# Designing an antibody Fv against a Streptomyces YozE family protein

Target: MSEWLAAFAGESSAIGDLARDAAADPGWPQGPHELGVFREHVEDQGAVEAALEGLEQAWEQYEVWS

Starting Fv, each chain numbered sequentially: VH: DVKLVESGGGLVKLGGSLKLSCAASGFTVNNYIMSWVRQTPEKRLELVAVIMAGSIVTYYPDTVKGRFTISRDNAQNTLYLQMSSLKSEDTALYYCARRSRVNGILEEYWGQGTTLTVSS VL: DVVMTQTPLSLPVSLGDQASISCRSSQSVVDEDGNTNVHWYLQKPGQSPKLLIYKVSNRASGVPDRFSGSGSGTDFTLKISRVEAEDLGVYFCSQVRGLSMTFGGGTKLEIK

Structure prediction before any mutation:
């Protein structure tokens, strides 16, 4: 997920915003994780519904391609 | 029904350029991960480009990076592969493909392919 | 790049036989989230490749249960419990790491 997400860091979109936030976040989850771990992390940072939808879309593409 | 139809293949000289098209019907190209995969005369398969759904994010293997560009035209619902600086090893049958999840199950749709032959 | 090596290159069988095809990766294909992204394709004569098995062991839509996939680490196997005429063709394994995808060299399943 995290390696996947980094590819979007140059994109002007919700997924791109998430990629940039993750790259700048020293607390970003590391190692083997499921979507729920990433969702809980961004919720704890005060994420709004649009950011959560972006995370879910990024996860879906990661799972479909991978 | 989902359908993919590749076109634009042909005979091109070394160092030449060619643009392949993939006309899509039954779905909106921008909503799906789309790719180009080629099959060499030796029947080996190689991914040559992928573009993420609703995104400008792309990937190319080193063998084609800097020479090939994947793109889409949402108005025409068409995927493209622009190829330049063509080499003999680019001779292949080129497929476009859609990978998606439907009811929790992965599916892939492939076209029939279009042939590129690079001559010296 | 991850190299996928298939054995055998050609597998002659009689109809009704069990068939087993091996795929070995040059390095671990387990991603950072613990997913093993190994897939199998069948290309029947005159057709484009079709997804058969994804993520080691999951059958794609419409794939009969005589097809099964297994493996871990670097060693993966596709099995066909009873070969039918419609199963003949070339089988490819593949792996995905990040955005990158690589394929094995193929195994031709053919009649003895």
């Amino acid at each position: 997920m995290s390696e996947w997400l980094a590819a979007f860091a140059g994109e002007s979109s919700a997924i791109g915003d998430l990629a940039r936030d993750a790259a700048a976040d020293p607390g970003w989850p590391q190692g083997p994780h499921e979507l729920g771990v990433f969702r809980e992390h961004v919720e704890d940072q005060g994420a709004v519904e649009a950011a959560l939808e972006g995370l879910e879309q990024a996860w879906e593409q990661y799972e479909v391609w991978s | 029904d989902v359908k993919l139809v590749e076109s634009g293949g042909g005979l091109v000289k070394l160092g030449g350029s060619l643009k392949l098209s993939c006309a899509a019907s039954g779905f909106t190209v921008n909503n799906y991960i789309m790719s180009w995969v080629r099959q060499t005369p030796e029947k080996r398969l190689e991914l040559v480009a992928v573009i993420m759904a609703g995104s400008i994010v792309t990937y190319y293997p080193d063998t084609v990076k800097g020479r090939f560009t994947i793109s889409r035209d949402n108005a025409q619902n068409t995927l493209y592969l622009q190829m330049s600086s063509l080499k003999s090893e680019d001779t292949a049958l080129y497929y476009c493909a859609r990978r998606s999840r439907v009811n929790g199950i992965l599916e892939e749709y492939w076209g029939q392919g279009t042939t590129l032959t690079v001559s010296s | 790049d991850v190299v996928m090596t298939q054995t055998p290159l050609s597998l002659p069988v009689s109809l009704g036989d069990q068939a087993s095809i091996s795929c070995r990766s040059s390095q671990s294909v387990v991603d950072e989230d613990g997913n093993t992204n190994v897939h199998w394709y069948l290309q029947k004569p005159g057709q484009s490749p079709k997804l058969l098995i994804y993520k080691v062991s999951n059958r794609a839509s419409g794939v009969p249960d005589r097809f099964s996939g297994s493996g871990s680490g670097t060693d993966f196997t596709l099995k066909i419990s009873r070969v039918e005429a419609e199963d003949l063709g070339v089988y490819f394994c593949s792996q995905v790491r990040g955005l990158s995808m690589t394929f094995g060299g193929g195994t031709k399943l053919e009649i003895k």

The structures and binding effects described here are all computed, not measured.

## Trial 1

Heavy-chain I33P (CDR-H1) replaces a residue touching target Q61, V64 and W65. Light-chain D33N (CDR-L1), V96A and L99P (CDR-L3) alter contacts with target M1/Y62, W65/S66 and W4/A7/W65, respectively. What affinity change is expected?

Result: A large predicted decrease; the starting design stays. No reliable pose emerges, perhaps because the prolines distort binding loops.

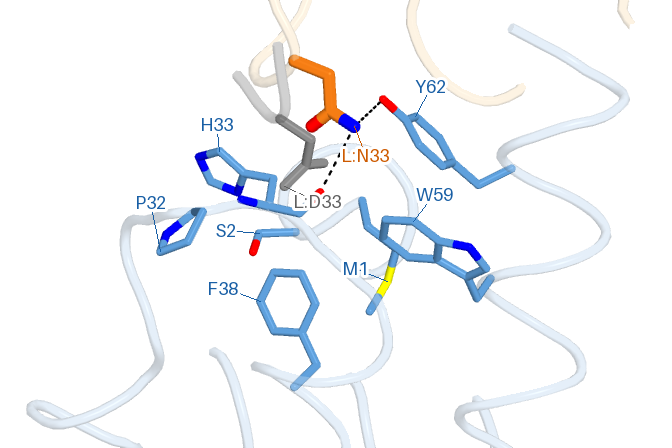
Light-chain D33N near target M1 and Y62, with the old side chain gray, the new one orange and target residues blue. The close-ups each come from a single predicted structure, whose polar contacts are dashed; a bond that most other predictions lack is treated as absent in the text.

## Trial 2

Light-chain D33N comes alone; the aspartate hydrogen-bonds to target Y62 and M1's backbone. Would it strengthen the grip?

Result: Yes, predicted binding strengthens, making this the running best. Asparagine keeps the Y62 bond and trades M1 for packing against W59. Shedding a negative charge probably suits this acidic target.

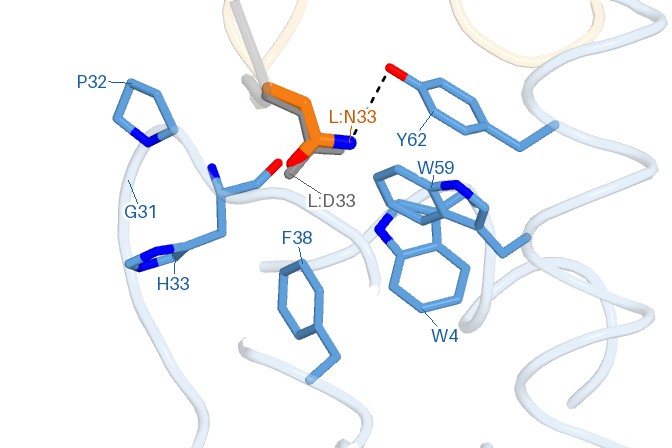
Light-chain D33N near target W59 and Y62.

## Trial 3

Heavy-chain V50Y (CDR-H2) and light-chain M101L (CDR-L3) alter residues against target W65. Heavy-chain R101K (CDR-H3) changes salt bridges to target E60 and E63, and light-chain G34I (CDR-L1) replaces a glycine grazing target P32. Keep or toss?

Result: Toss; predicted binding worsens greatly. Tyrosine adds a hydrogen bond to W65, but lysine bridges only E63, and light-chain D31 releases target Y62. These losses may outweigh the gain.

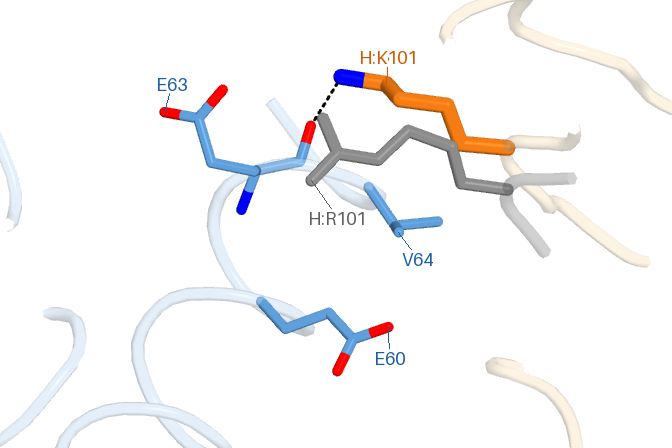
Heavy-chain R101K near target E60 and E63.

## Trial 4

Light-chain N37F (CDR-L1) replaces a residue resting on target S66, and light-chain G98N (CDR-L3) one brushing target W65. Would dropping this pair mean missing a better binder?

Result: No, drop it; modelled binding declines sharply. Phenylalanine reaches target Y62 and asparagine meets E3, but light-chain residues 31–33 lose contacts with target Y62, W4 and W59. The added bulk may displace CDR-L1.

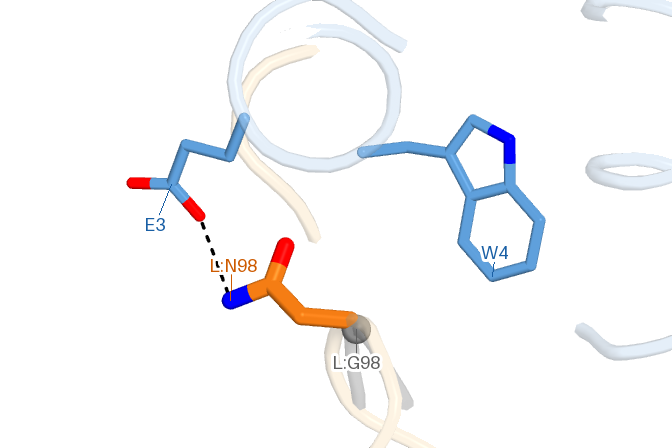
Light-chain G98N near target E3 and W4.

## Trial 5

Heavy-chain I56S (CDR-H2) replaces a residue that packs against target E11 and bonds to it through its own backbone. What is the predicted consequence?

Result: Improvement, and I56S joins the running best. The backbone bond survives, and light-chain N33 gains one to target H33's backbone. A small polar residue plausibly suits the charged E11 better than isoleucine does.

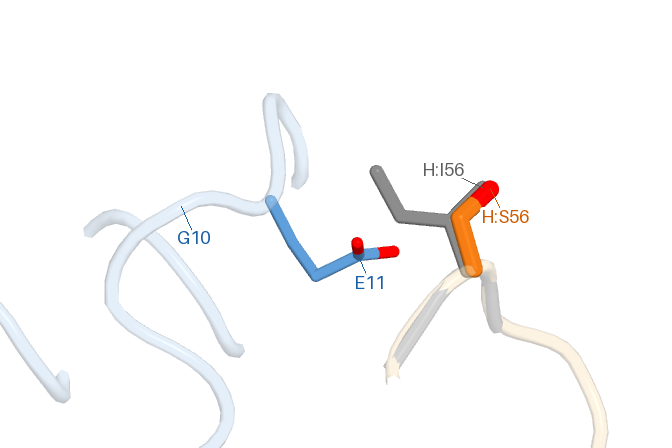
Heavy-chain I56S near target G10 and E11.

## Trial 6

Heavy-chain A53L (CDR-H2) changes a residue whose backbone bonds to target Q61. Heavy-chain S55E (CDR-H2) and S100E (CDR-H3) replace serines skimming target F8/E11 and V64. Light-chain K55L (CDR-L2) replaces a lysine bonded to target E63's backbone. Is this likely to hurt the interaction?

Result: Yes, it is predicted to hurt badly and is discarded. Heavy-chain E55 lands near target E11, suggesting repulsion, and heavy-chain S56 loses its E11 bond. Light-chain L55 makes no lasting contact.

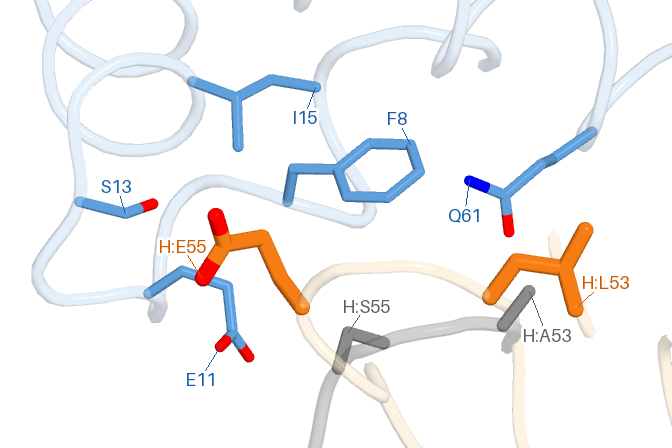
Heavy-chain S55E and A53L near target E11, I15 and Q61.

## Trial 7

Heavy-chain S55L and V57T change CDR-H2 where serine skims target F8/E11 and valine packs against A7/F8/E11. Light-chain E32D and N35R change CDR-L1 residues touching target S2/E3/W4 and Y62, respectively. How should affinity change?

Result: An increase is predicted, and all four enter the running best. Leucine covers target F8, E11, I15 and Q57, while threonine hydrogen-bonds to E11. Aspartate bonds to the backbone of target M1–E3, and arginine forms salt bridges with target E34 and E63. Added packing and charge pairing may both contribute.

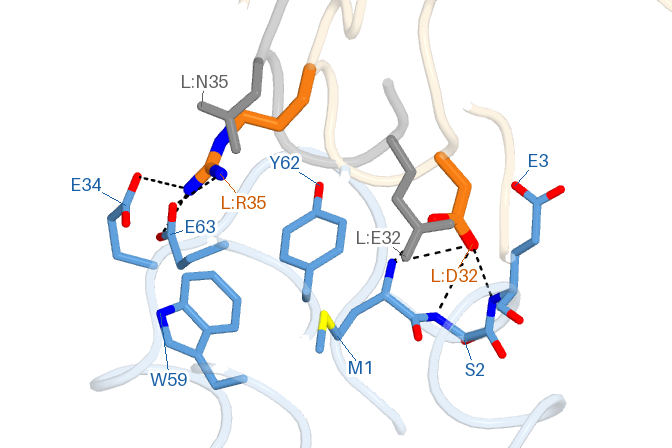
Light-chain E32D and N35R near target M1, E3, E34 and E63.

## Trial 8

Light-chain D31L (CDR-L1) replaces an aspartate that packs against and hydrogen-bonds to target Y62. Would it tighten the grip?

Result: No, the modelled grip weakens, so D31 stays. Leucine touches target H33 instead, and its side chain cannot hydrogen-bond to tyrosine, which likely explains the loss.

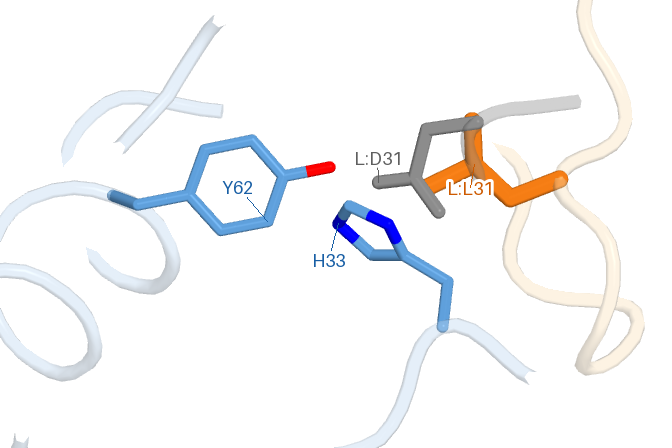
Light-chain D31L near target H33 and Y62, with the old binder laid onto the new pose.

## Trial 9

Heavy-chain R99Y (CDR-H3) replaces an arginine that packs against target V64 and W65 and bonds to W65's backbone. Light-chain G98V replaces a glycine only loosely near target E3, W4, W65 and S66. Keep or toss?

Result: Keep both; predicted binding improves, giving a new running best. Tyrosine touches only W65, while valine packs against E3 and W4 and bonds to W65 through its backbone. Filling that space may help, though neither edit is tested alone.

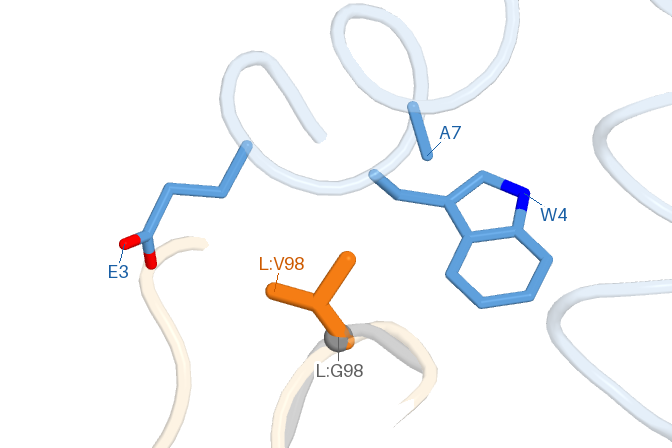
Light-chain G98V near target E3, W4 and A7.

## Trial 10

Heavy-chain Y99E and R101I replace residues touching target W65 and E60/E63. Light-chain N33W and V98F replace ones touching target M1/P32/H33/F38 and E3/W4/W65. Would skipping this set mean missing a better binder?

Result: No, skip it; predicted binding falls steeply, with no dependable pose. Losing the E60 salt bridge, placing an acid by W65 and crowding the light-chain loops are all possible causes.

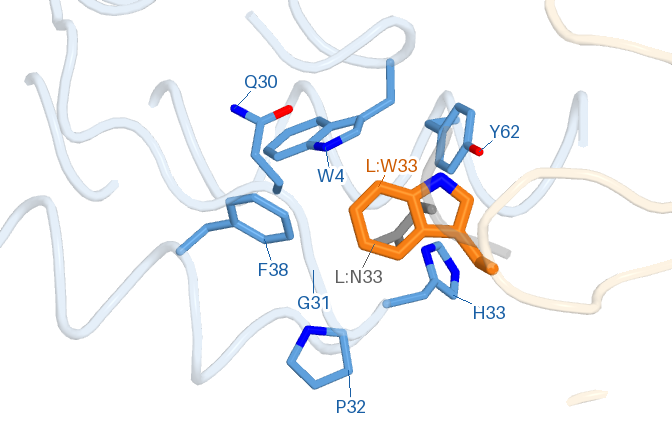
Light-chain N33W near target P32, H33 and F38.

## Trial 11

Heavy-chain L55E, S56R and Y99E alter contacts with target F8/E11/I15/Q57, E11 and W65, respectively. Light-chain D31Y changes the partner of target Y62. What verdict describes the predicted effect?

Result: Decline, and a large one; the running best stands. The complex cannot be modelled with confidence. Glutamates probably suit neither the F8/I15 patch nor W65, but the four effects cannot be separated.

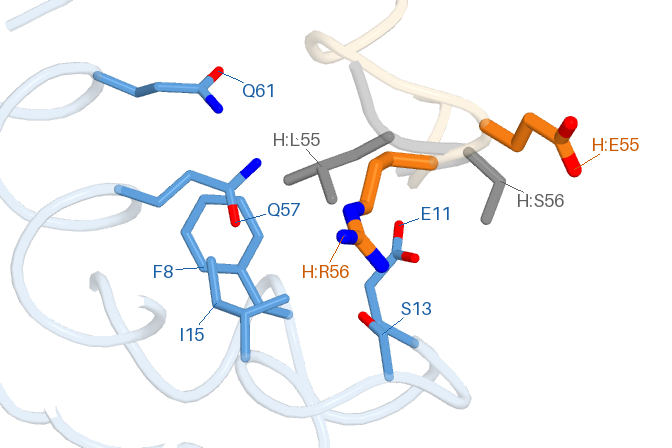
Heavy-chain L55E and S56R near target F8, E11 and I15, with the variant laid onto the earlier design's pose.

## Trial 12

Heavy-chain L55S and Y99R and light-chain N33D restore starting residues, replacing those against the target's F8/I15 patch, W65 and M1/P32/H33/F38. Heavy-chain S56T changes a serine bonded to target E11. Is the interaction likely to suffer?

Result: Yes, severely in the prediction, so none is kept. Arginine regains target V64, but serine gives up the patch, threonine only grazes E11, and aspartate holds only M1. The lost packing probably matters.

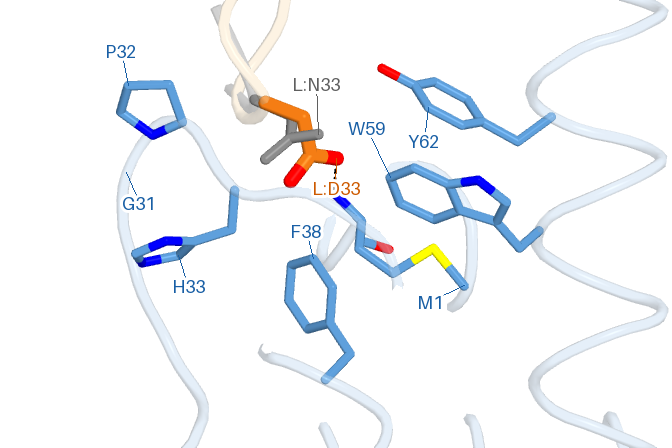
Light-chain N33D near target M1, P32, H33 and F38.

## Trial 13

Heavy-chain I33F replaces the isoleucine lying against target Q61, V64 and W65. What is the expected affinity change?

Result: A large predicted decrease; I33 stays. Phenylalanine touches only W65, and heavy-chain L47, T57 and R101 lose contacts with target W65, F8 and E60. The ring seems too bulky, shifting the fit against this helix.

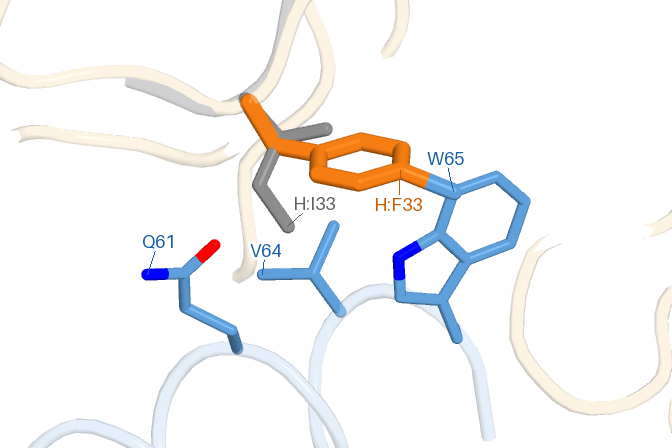
Heavy-chain I33F near target Q61, V64 and W65.

## Trial 14

Heavy-chain A53E replaces the alanine whose backbone bonds to target Q61. Would it strengthen binding?

Result: No, predicted binding weakens, so A53 stays. Glutamate keeps the bond and adds packing against Q61, so the local contacts do not explain the decline. Extra negative charge may be unwelcome.

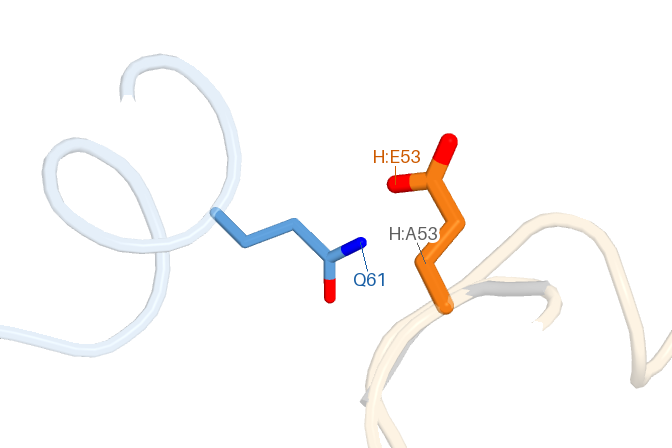
Heavy-chain A53E near target Q61.

## Trial 15

Light-chain N33D and R35N restore starting residues in place of those touching target M1/P32/H33/F38 and E34/Y62/E63. Keep or toss?

Result: Toss; modelled binding worsens. The pair contacts target M1 and Y62, but both of arginine's salt bridges vanish. A more negative CDR-L1 probably matches these target glutamates less well.

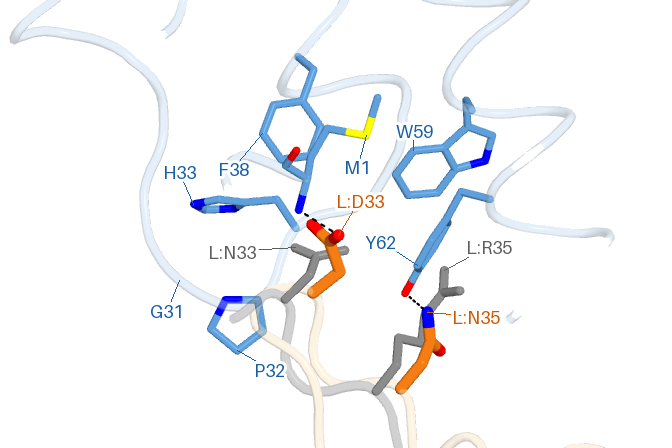
Light-chain N33D and R35N near target M1, H33 and Y62.

## Trial 16

Heavy-chain L55G removes the side chain covering target F8, E11, I15 and Q57. Would dropping this edit mean missing a better binder?

Result: No, drop it; predicted binding declines sharply. Glycine only brushes E11, and heavy-chain S56 loses a hydrogen bond to it. This lone edit suggests that leucine's packing is an important anchor.

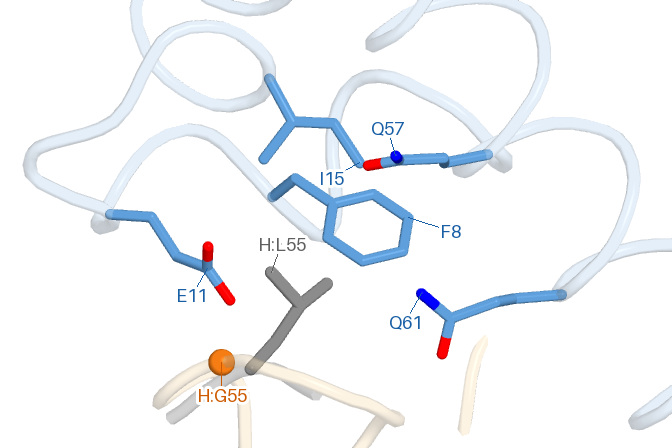
Heavy-chain L55G near target F8, E11, I15 and Q57.

## What this target wants

The overall best comes from trial 9, with a confidently modelled interface and far better predicted binding than the start. It carries heavy-chain S55L, I56S, V57T and R99Y, and light-chain E32D, D33N, N35R and G98V.

Final design: VH: DVKLVESGGGLVKLGGSLKLSCAASGFTVNNYIMSWVRQTPEKRLELVAVIMAGLSTTYYPDTVKGRFTISRDNAQNTLYLQMSSLKSEDTALYYCARYSRVNGILEEYWGQGTTLTVSS VL: DVVMTQTPLSLPVSLGDQASISCRSSQSVVDDNGRTNVHWYLQKPGQSPKLLIYKVSNRASGVPDRFSGSGSGTDFTLKISRVEAEDLGVYFCSQVRVLSMTFGGGTKLEIK

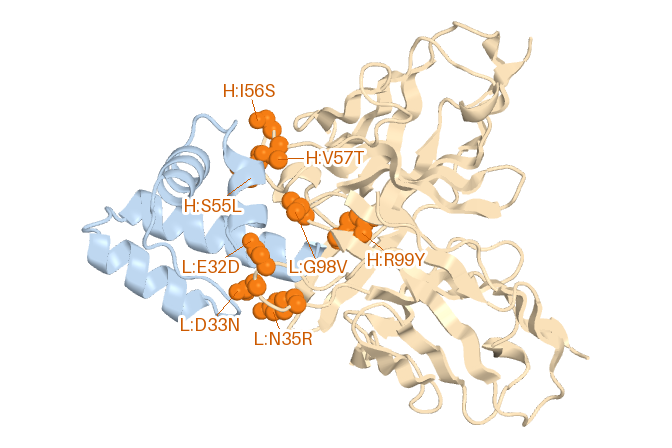
The final complex, with the target pale blue, the binder pale orange and side chains that differ from the start as orange spheres.

The predictions favor hydrophobic packing around target W65, supplied by heavy-chain I33, L47, V50 and Y99 and light-chain V96, L99 and M101. Heavy-chain M52 and L55 and light-chain V98 extend it toward target W4, F8 and I15.

They also favor small hydroxyl-bearing residues at heavy-chain 56 and 57 for target E11, a hydrogen-bond partner at light-chain 31 for target Y62, and neutral asparagine at light-chain 33. Positive heavy-chain R101 and light-chain R35 and K55 pair with target E34, E60 and E63, although their individual contributions are untested.

The clearest things to avoid, by these predictions, are phenylalanine at heavy-chain 33, glycine at heavy-chain 55, leucine at light-chain 31, and acids at heavy-chain 53 or light-chain 33. Prolines and glutamates at hydrophobic contacts also look unfavorable, but appear only alongside other edits.